Side-chain swaps in a minibinder against a Lactococcus transcriptional regulator

The binder covers a mostly helical surface of a transcriptional regulator from Lactococcus, where aromatic and aliphatic side chains lie among acidic residues and beside a polar loop.

Target sequence: MIKIYYNSSNHSSQKAIKWFEAKGLEVSIKKIKQISKEDLVYILFLSNNGFEDIYKRNVRIYFKKHMEKMDKMDFNDTVDFILKHTELLKTPILIDKNKLMIGFNAEEIRKFIPKNHRKYRE

Starting minibinder, 63 residues long: MSREEIVRRYLAFIDSLTPEERREYYRRGRHPIRDRVRALVERVERRRGPGSPLARFLRRLLR

Predicted starting complex, target first:
């Protein structure tokens, strides 16, 4: 099942949720602050650039003290810190099996359409 | 391979690195541990095929 980690005040999150609603696709919708450690580590495993892929734009400006602390942490401590400070994360984050999208991309989001669903929605 | 197993194996891989190896792994540059992982990937792909779950897990570690 497709899982969407979102922030309700985030425009890109709203766009992703509305996109799946318009396609009639069933999704699991969760607030980003509810992200599990398992999913966060899995997102990092799937990402091309690790932590740099999941941080908000300008995170080093707006969260300077947090970033300075994390620059001194190892992987596990960084993950645990992020779980306490999910405001550092881009939204939405979409996971389905081995498919990952961080932020909204209108072309990339199409990869989440099941092949049998596309057949019916042609 | 389940998401839980992938996460467990990935955390175990990270924990097996020294602090210096962790920094070099995250830098995506050349490093002795990266070459060893590549050699392992090639052996697994020869034995099990490039599409096998273990081969795909190991190849993700090289990104």
């Amino acid at each position: 099942m497709i899982k969407i980690y979102y922030n309700s005040s985030n425009h890109s999150s709203q766009k992703a949720i509305k996109w799946f609603e318009a396609k009639g696709l069933e999704v699991s919708i969760k607030k980003i602050k509810q992200i599990s450690k398992e999913d966060l580590v899995y997102i990092l495993f799937l990402s091309n650039n690790g932590f740099e892929d999941i941080y908000k734009r300008n995170v080093r400006i707006y969260f300077k003290k947090h970033m300075e602390k994390m620059d001194k942490m190892d992987f596990n401590d960084t993950v645990d810190f992020i779980l306490k400070h999910t405001e550092l994360l881009k939204t939405p984050i979409l996971i389905d099996k081995n498919k990952l999208m961080i932020g909204f991309n209108a072309e990339e989001i199409r990869k989440f359409i099941p092949k049998n669903h596309r057949k019916y929605r042609e | 391979m389940s998401r839980e197993e992938i996460v467990r194996r990935y955390l175990a891989f990270i924990d097996s690195l020294t602090p210096e190896e962790r920094r070099e792994y995250y830098r995506r540059g050349r490093h002795p541990i990266r070459d060893r992982v590549r050699a392992l990937v090639e052996r697994v792909e020869r034995r099990r095929g490039p599409g096998s779950p273990l081969a795909r897990f190991l190849r993700r570690l090289l990104r």

All structures and effects described here come from computational prediction, and none has been checked by experiment.

At the start, binder helix 1 lays I6, V7, Y10, L11 and I14 across target V41, Y42, F45 and F75. Helix 2 also reaches target F75, while helix 4 meets F45. Each candidate is made from and compared with the working design, meaning the best one so far.

The swap R3E is predicted to be very harmful. In helix 1, binder R3 forms a salt bridge with target D39 and rests against E38 and Y42, though it lies near the like-charged K3. With glutamate, no reliable binding arrangement emerges, probably because a negative charge now faces acidic neighbours.

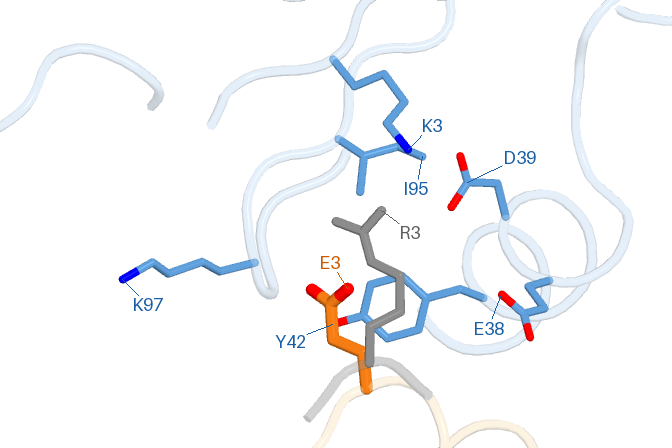
R3E is shown with the old side chain in gray, the new one in orange, and target residues including E38, D39 and Y42 in blue. Throughout, dashed lines are the polar contacts of just the one model drawn; some don't hold up in repeat predictions, and the text doesn't count them.

E4N has a negative predicted effect. Binder E4 only grazes target E38, yet asparagine leaves the binder's placement uncertain. So faint a contact explains little, and asparagine's poor fit in helices may matter more.

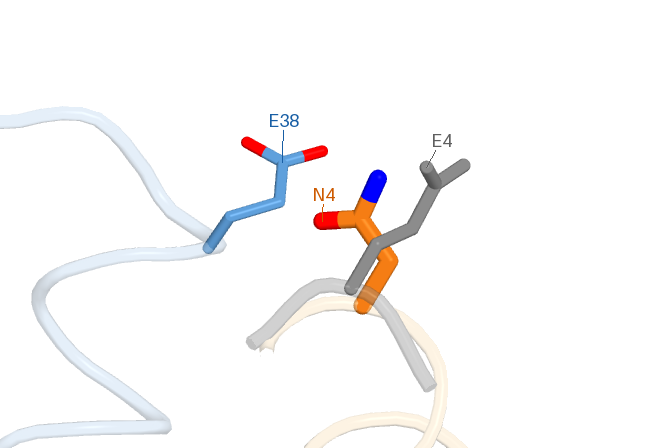
E4N is shown beside target E38.

F57Y is predicted to be strongly deleterious. Binder F57, in helix 4, lies against target F45, whereas the tyrosine version has no dependable modelled complex. The added hydroxyl may be costly to bury in nonpolar surroundings.

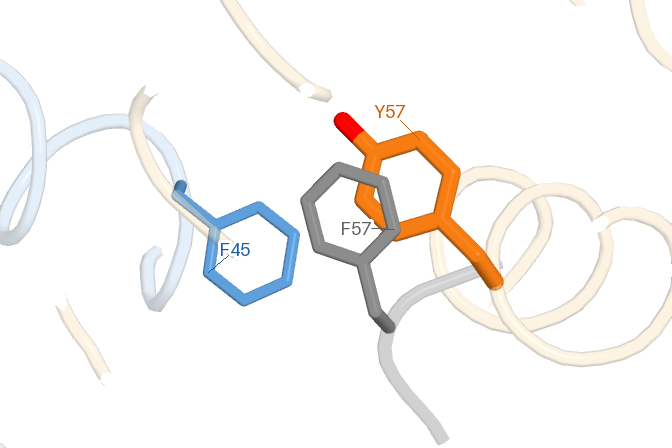
F57Y is shown with target F45.

For I6L, the predicted effect is large and negative. Binder I6 sits against target Y42 and F45, and with leucine the binder can no longer be placed with confidence. The side chains are equal in size but branch at different carbons, which suggests that shape matters at this helix 1 site.

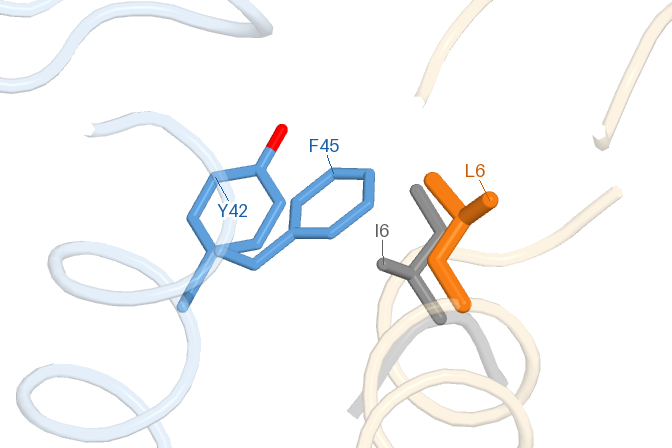
I6L appears next to target Y42 and F45.

Y26M is predicted to be beneficial. In helix 2, binder Y26 touches target F75, while methionine reaches F51 and D74 as well. A flexible chain plausibly follows this surface better than a rigid ring. Elsewhere, binder R60 loses its packing and backbone hydrogen bond with target L46. Y26M enters the working design.

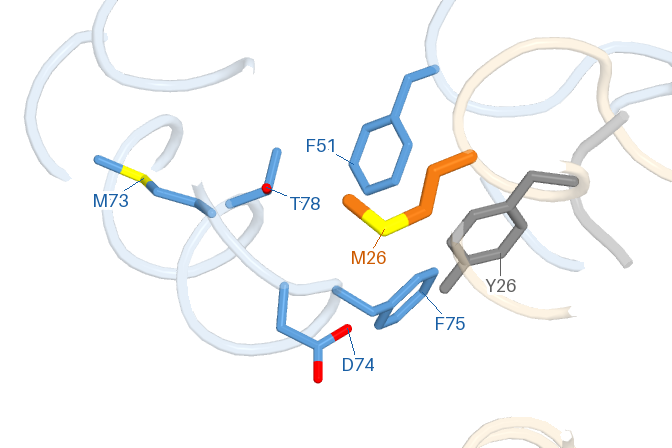
Y26M is drawn among target F51, M73, D74, F75 and T78.

E4K is predicted to be neutral. Lysine removes a like-charge pairing with target E38 but hardly touches that residue. Binder Y10 also regains contact with target F75, which has lapsed in the working design. Since glutamate and lysine both suit helices, helix preference fits the results at position 4 better than charge does. The working design keeps E4.

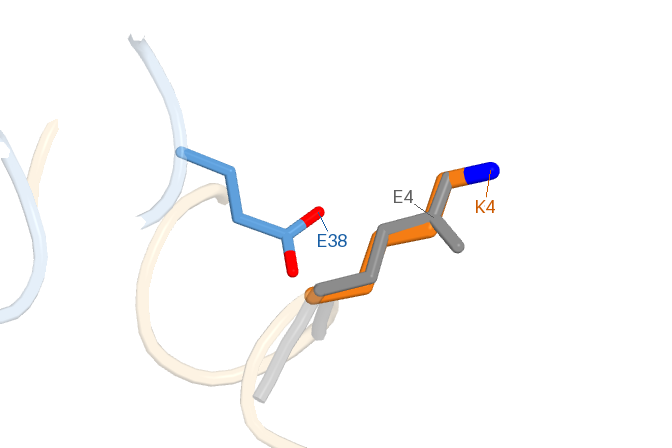
E4K appears alongside target E38.

R43L is predicted to be harmful. Neither side chain at this helix 3 position makes a lasting contact with the target, so the contacts do not explain the result. An effect on the binder's own fold is possible, and R43 stays.

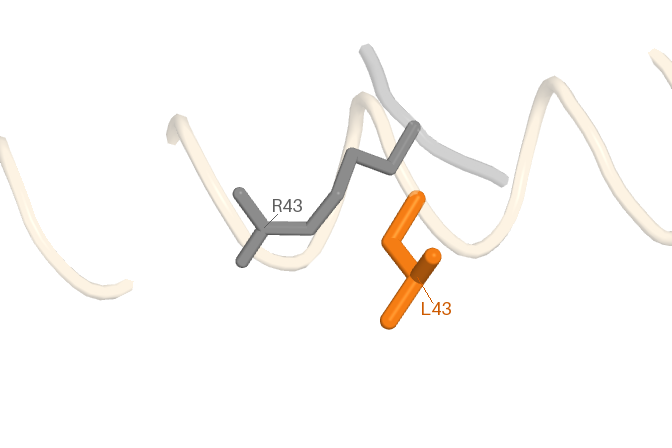
R43L is shown with no target residue near enough to draw.

The predicted effect of V7A is negative. Binder V7 fits against target E38, V41 and Y42, and alanine no longer reaches Y42. Binder R3 also stops packing against target E38. New contacts from binder E4, Y10 and R60, to target E38, F75 and L46 respectively, apparently fail to make up for an underfilled site.

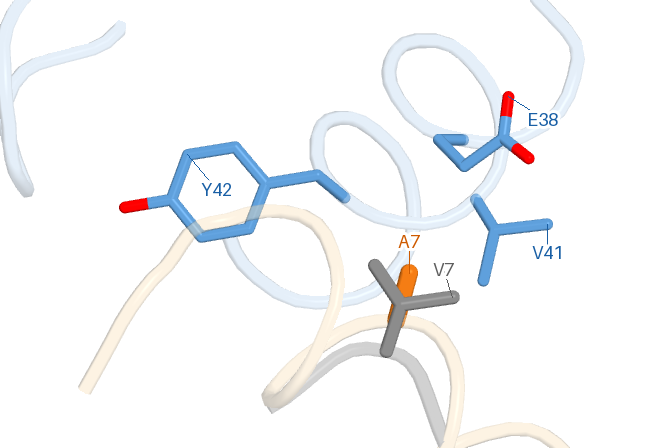
V7A is shown facing target E38, V41 and Y42.

R63Q is predicted to be harmless, though it brings no gain. The binder's terminal arginine starts out hydrogen bonded to the target's polar loop, but holds no stable contact in the working design. Glutamine merely brushes target N48, so little seems to be at stake, and the swap is not kept.

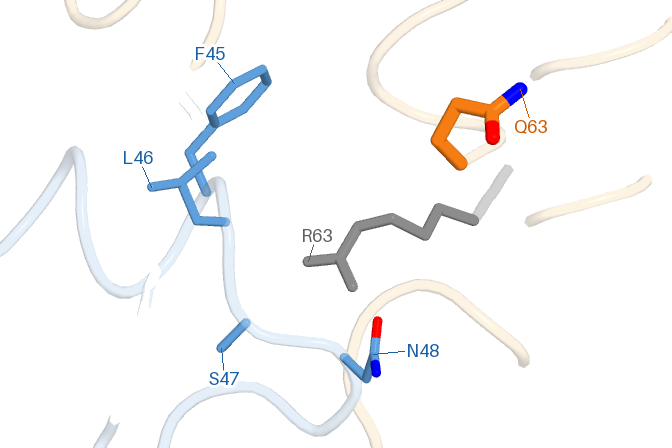
R63Q is drawn near target F45, L46, S47 and N48.

Y10L has a strongly negative predicted effect. The ring of binder Y10 spans target V41, L44 and F45, and leucine yields no trustworthy placement. Although hydrophobic, leucine probably lacks the reach and flat face needed to cover this patch.

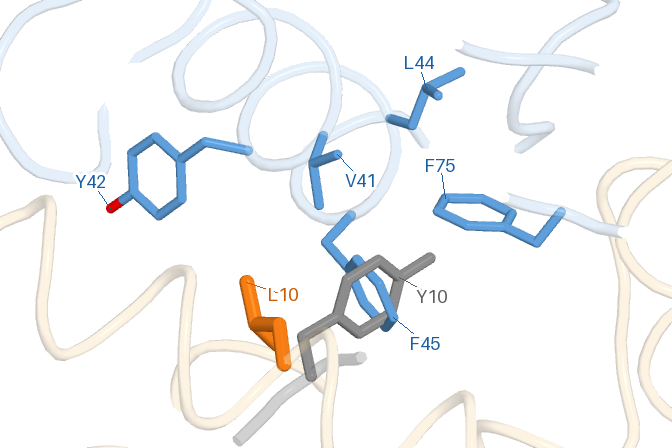
Y10L appears with target V41, Y42, L44, F45 and F75.

V7F is predicted to be highly deleterious. Valine nestles among target E38, V41 and Y42, but with phenylalanine the modelled complex becomes unreliable, plausibly through crowding. Taken with V7A, this suggests a site with room for a side chain of about valine's size.

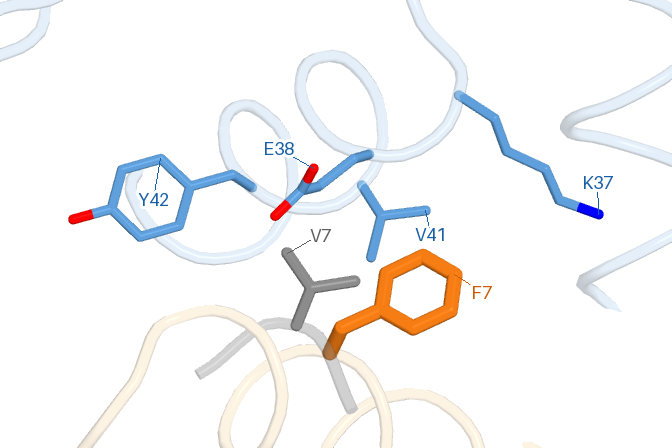
V7F is shown against target K37, E38, V41 and Y42.

F57L comes out neutral in the prediction. Leucine keeps the contact with target F45, and binder Y10 picks up target F75. Set beside F57Y, this implies that position 57 needs nonpolar character more than an aromatic ring. The working design retains F57.

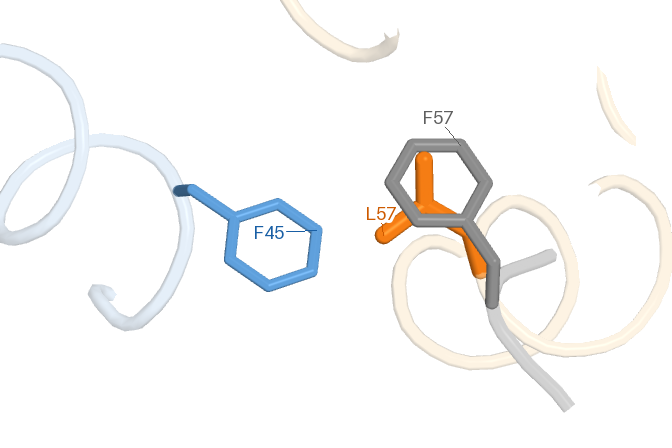
F57L is drawn beside target F45.

R28K is predicted to make no appreciable difference. At this helix 2 position, arginine and lysine carry the same charge and both just skim target N49. Binder M26 gains a contact with target T78 without evident benefit, and R28 remains.

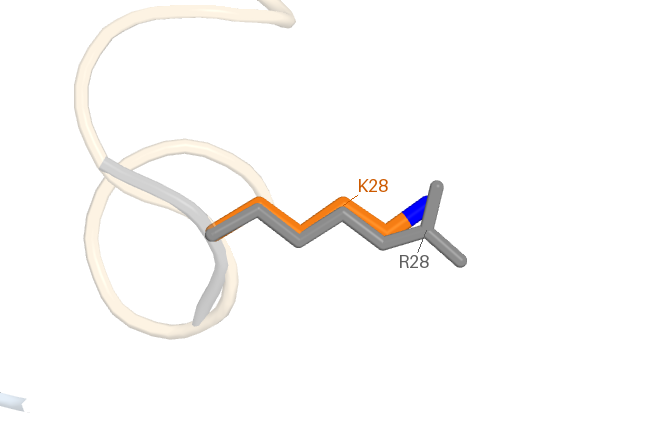
R28K is shown with no target residue within drawing range.

Y10F is predicted to be helpful. Phenylalanine preserves the contacts with target V41, L44 and F45 and adds F75. That addition also appears in candidates that do not improve, so it is unlikely to be the whole explanation. Given Y10L, a reasonable inference is that this nonpolar patch favors a ring, preferably without a hydroxyl to bury. Y10F joins Y26M in the working design.

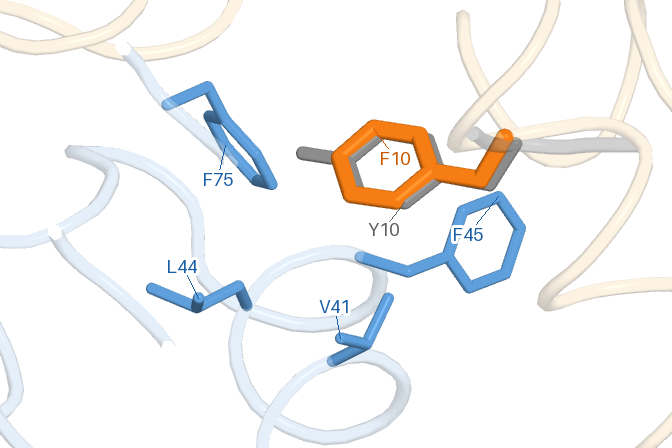
Y10F is drawn among target V41, L44, F45 and F75.

G29Q is predicted to be severely harmful. Binder G29 lies in a loop, in glancing contact with target N48, N49 and G50, and glutamine leaves the docking unresolved. Glycine may be needed to let the loops approach closely, or to adopt backbone angles that other residues resist.

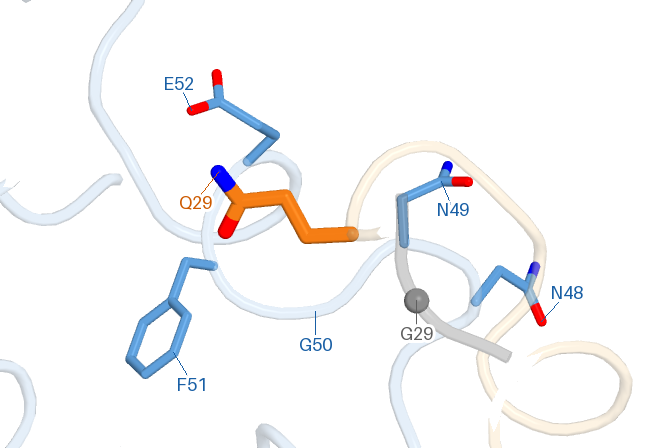
G29Q appears beside target N48, N49, G50, F51 and E52.

R60A has a positive predicted effect. In helix 4, binder R60 makes only marginal contact with target Y42, F45 and N98, and alanine just grazes F45. The new contacts arise elsewhere, as binder H31 hydrogen bonds to target N49 and the backbone of N48. Trimming a long, loosely engaged side chain may let the binder's loop settle against the target. The swap is kept.

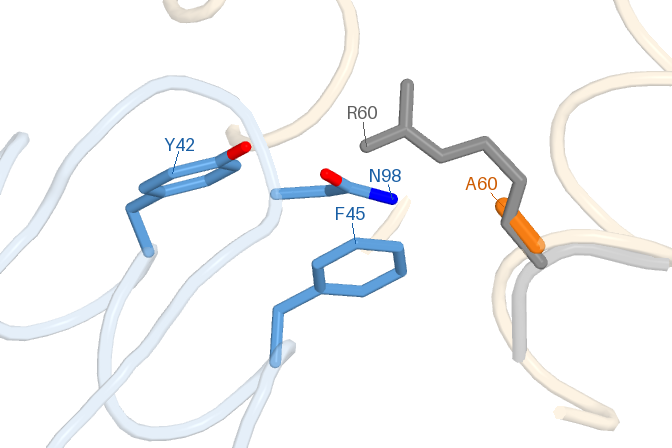
R60A is shown with target Y42, F45 and N98.

The best design overall is Y10F+Y26M+R60A, which is predicted to be far better than the start and has a confidently modelled interface.

Final sequence: MSREEIVRRFLAFIDSLTPEERREYMRRGRHPIRDRVRALVERVERRRGPGSPLARFLRALLR

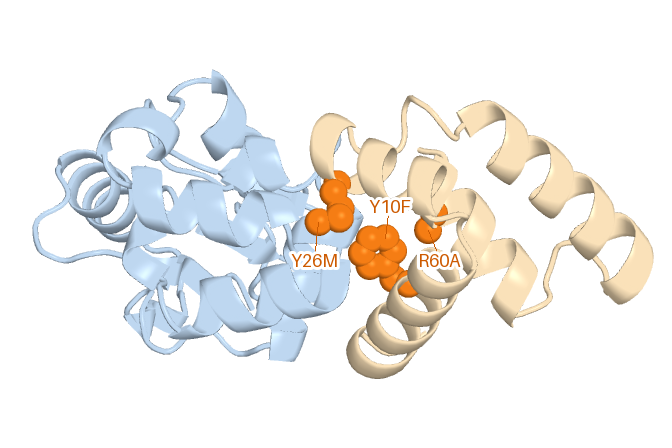
The whole final complex is shown with the target in pale blue, the binder in pale orange, and the side chains that differ from the start as orange spheres.

For this target, the predictions favor a closely fitted nonpolar face over V41, Y42, L44, F45 and F75. On binder helix 1, that means isoleucine at 6, valine at 7 and phenylalanine at 10, accompanied by the untested L11 and I14. They also favor a flexible methionine at binder position 26, reaching target F51 and F75, and phenylalanine or leucine at binder position 57, against target F45.

Around that core, the predictions favor binder R3 opposite the target's acidic residues, glycine at binder position 29 and a small alanine at 60. In the final model, binder R30 and H31 hydrogen bond to the target's L46 to N49 stretch, and binder D15 to target N76, though no swap tests these directly. Binder positions 4, 28 and 63 tolerate some polar replacements. The changes to avoid in the binder are a negative charge at 3, asparagine at 4, leucine at 6, 10 or 43, a much smaller or larger side chain at 7, glutamine at 29 and a hydroxyl on the ring at 57.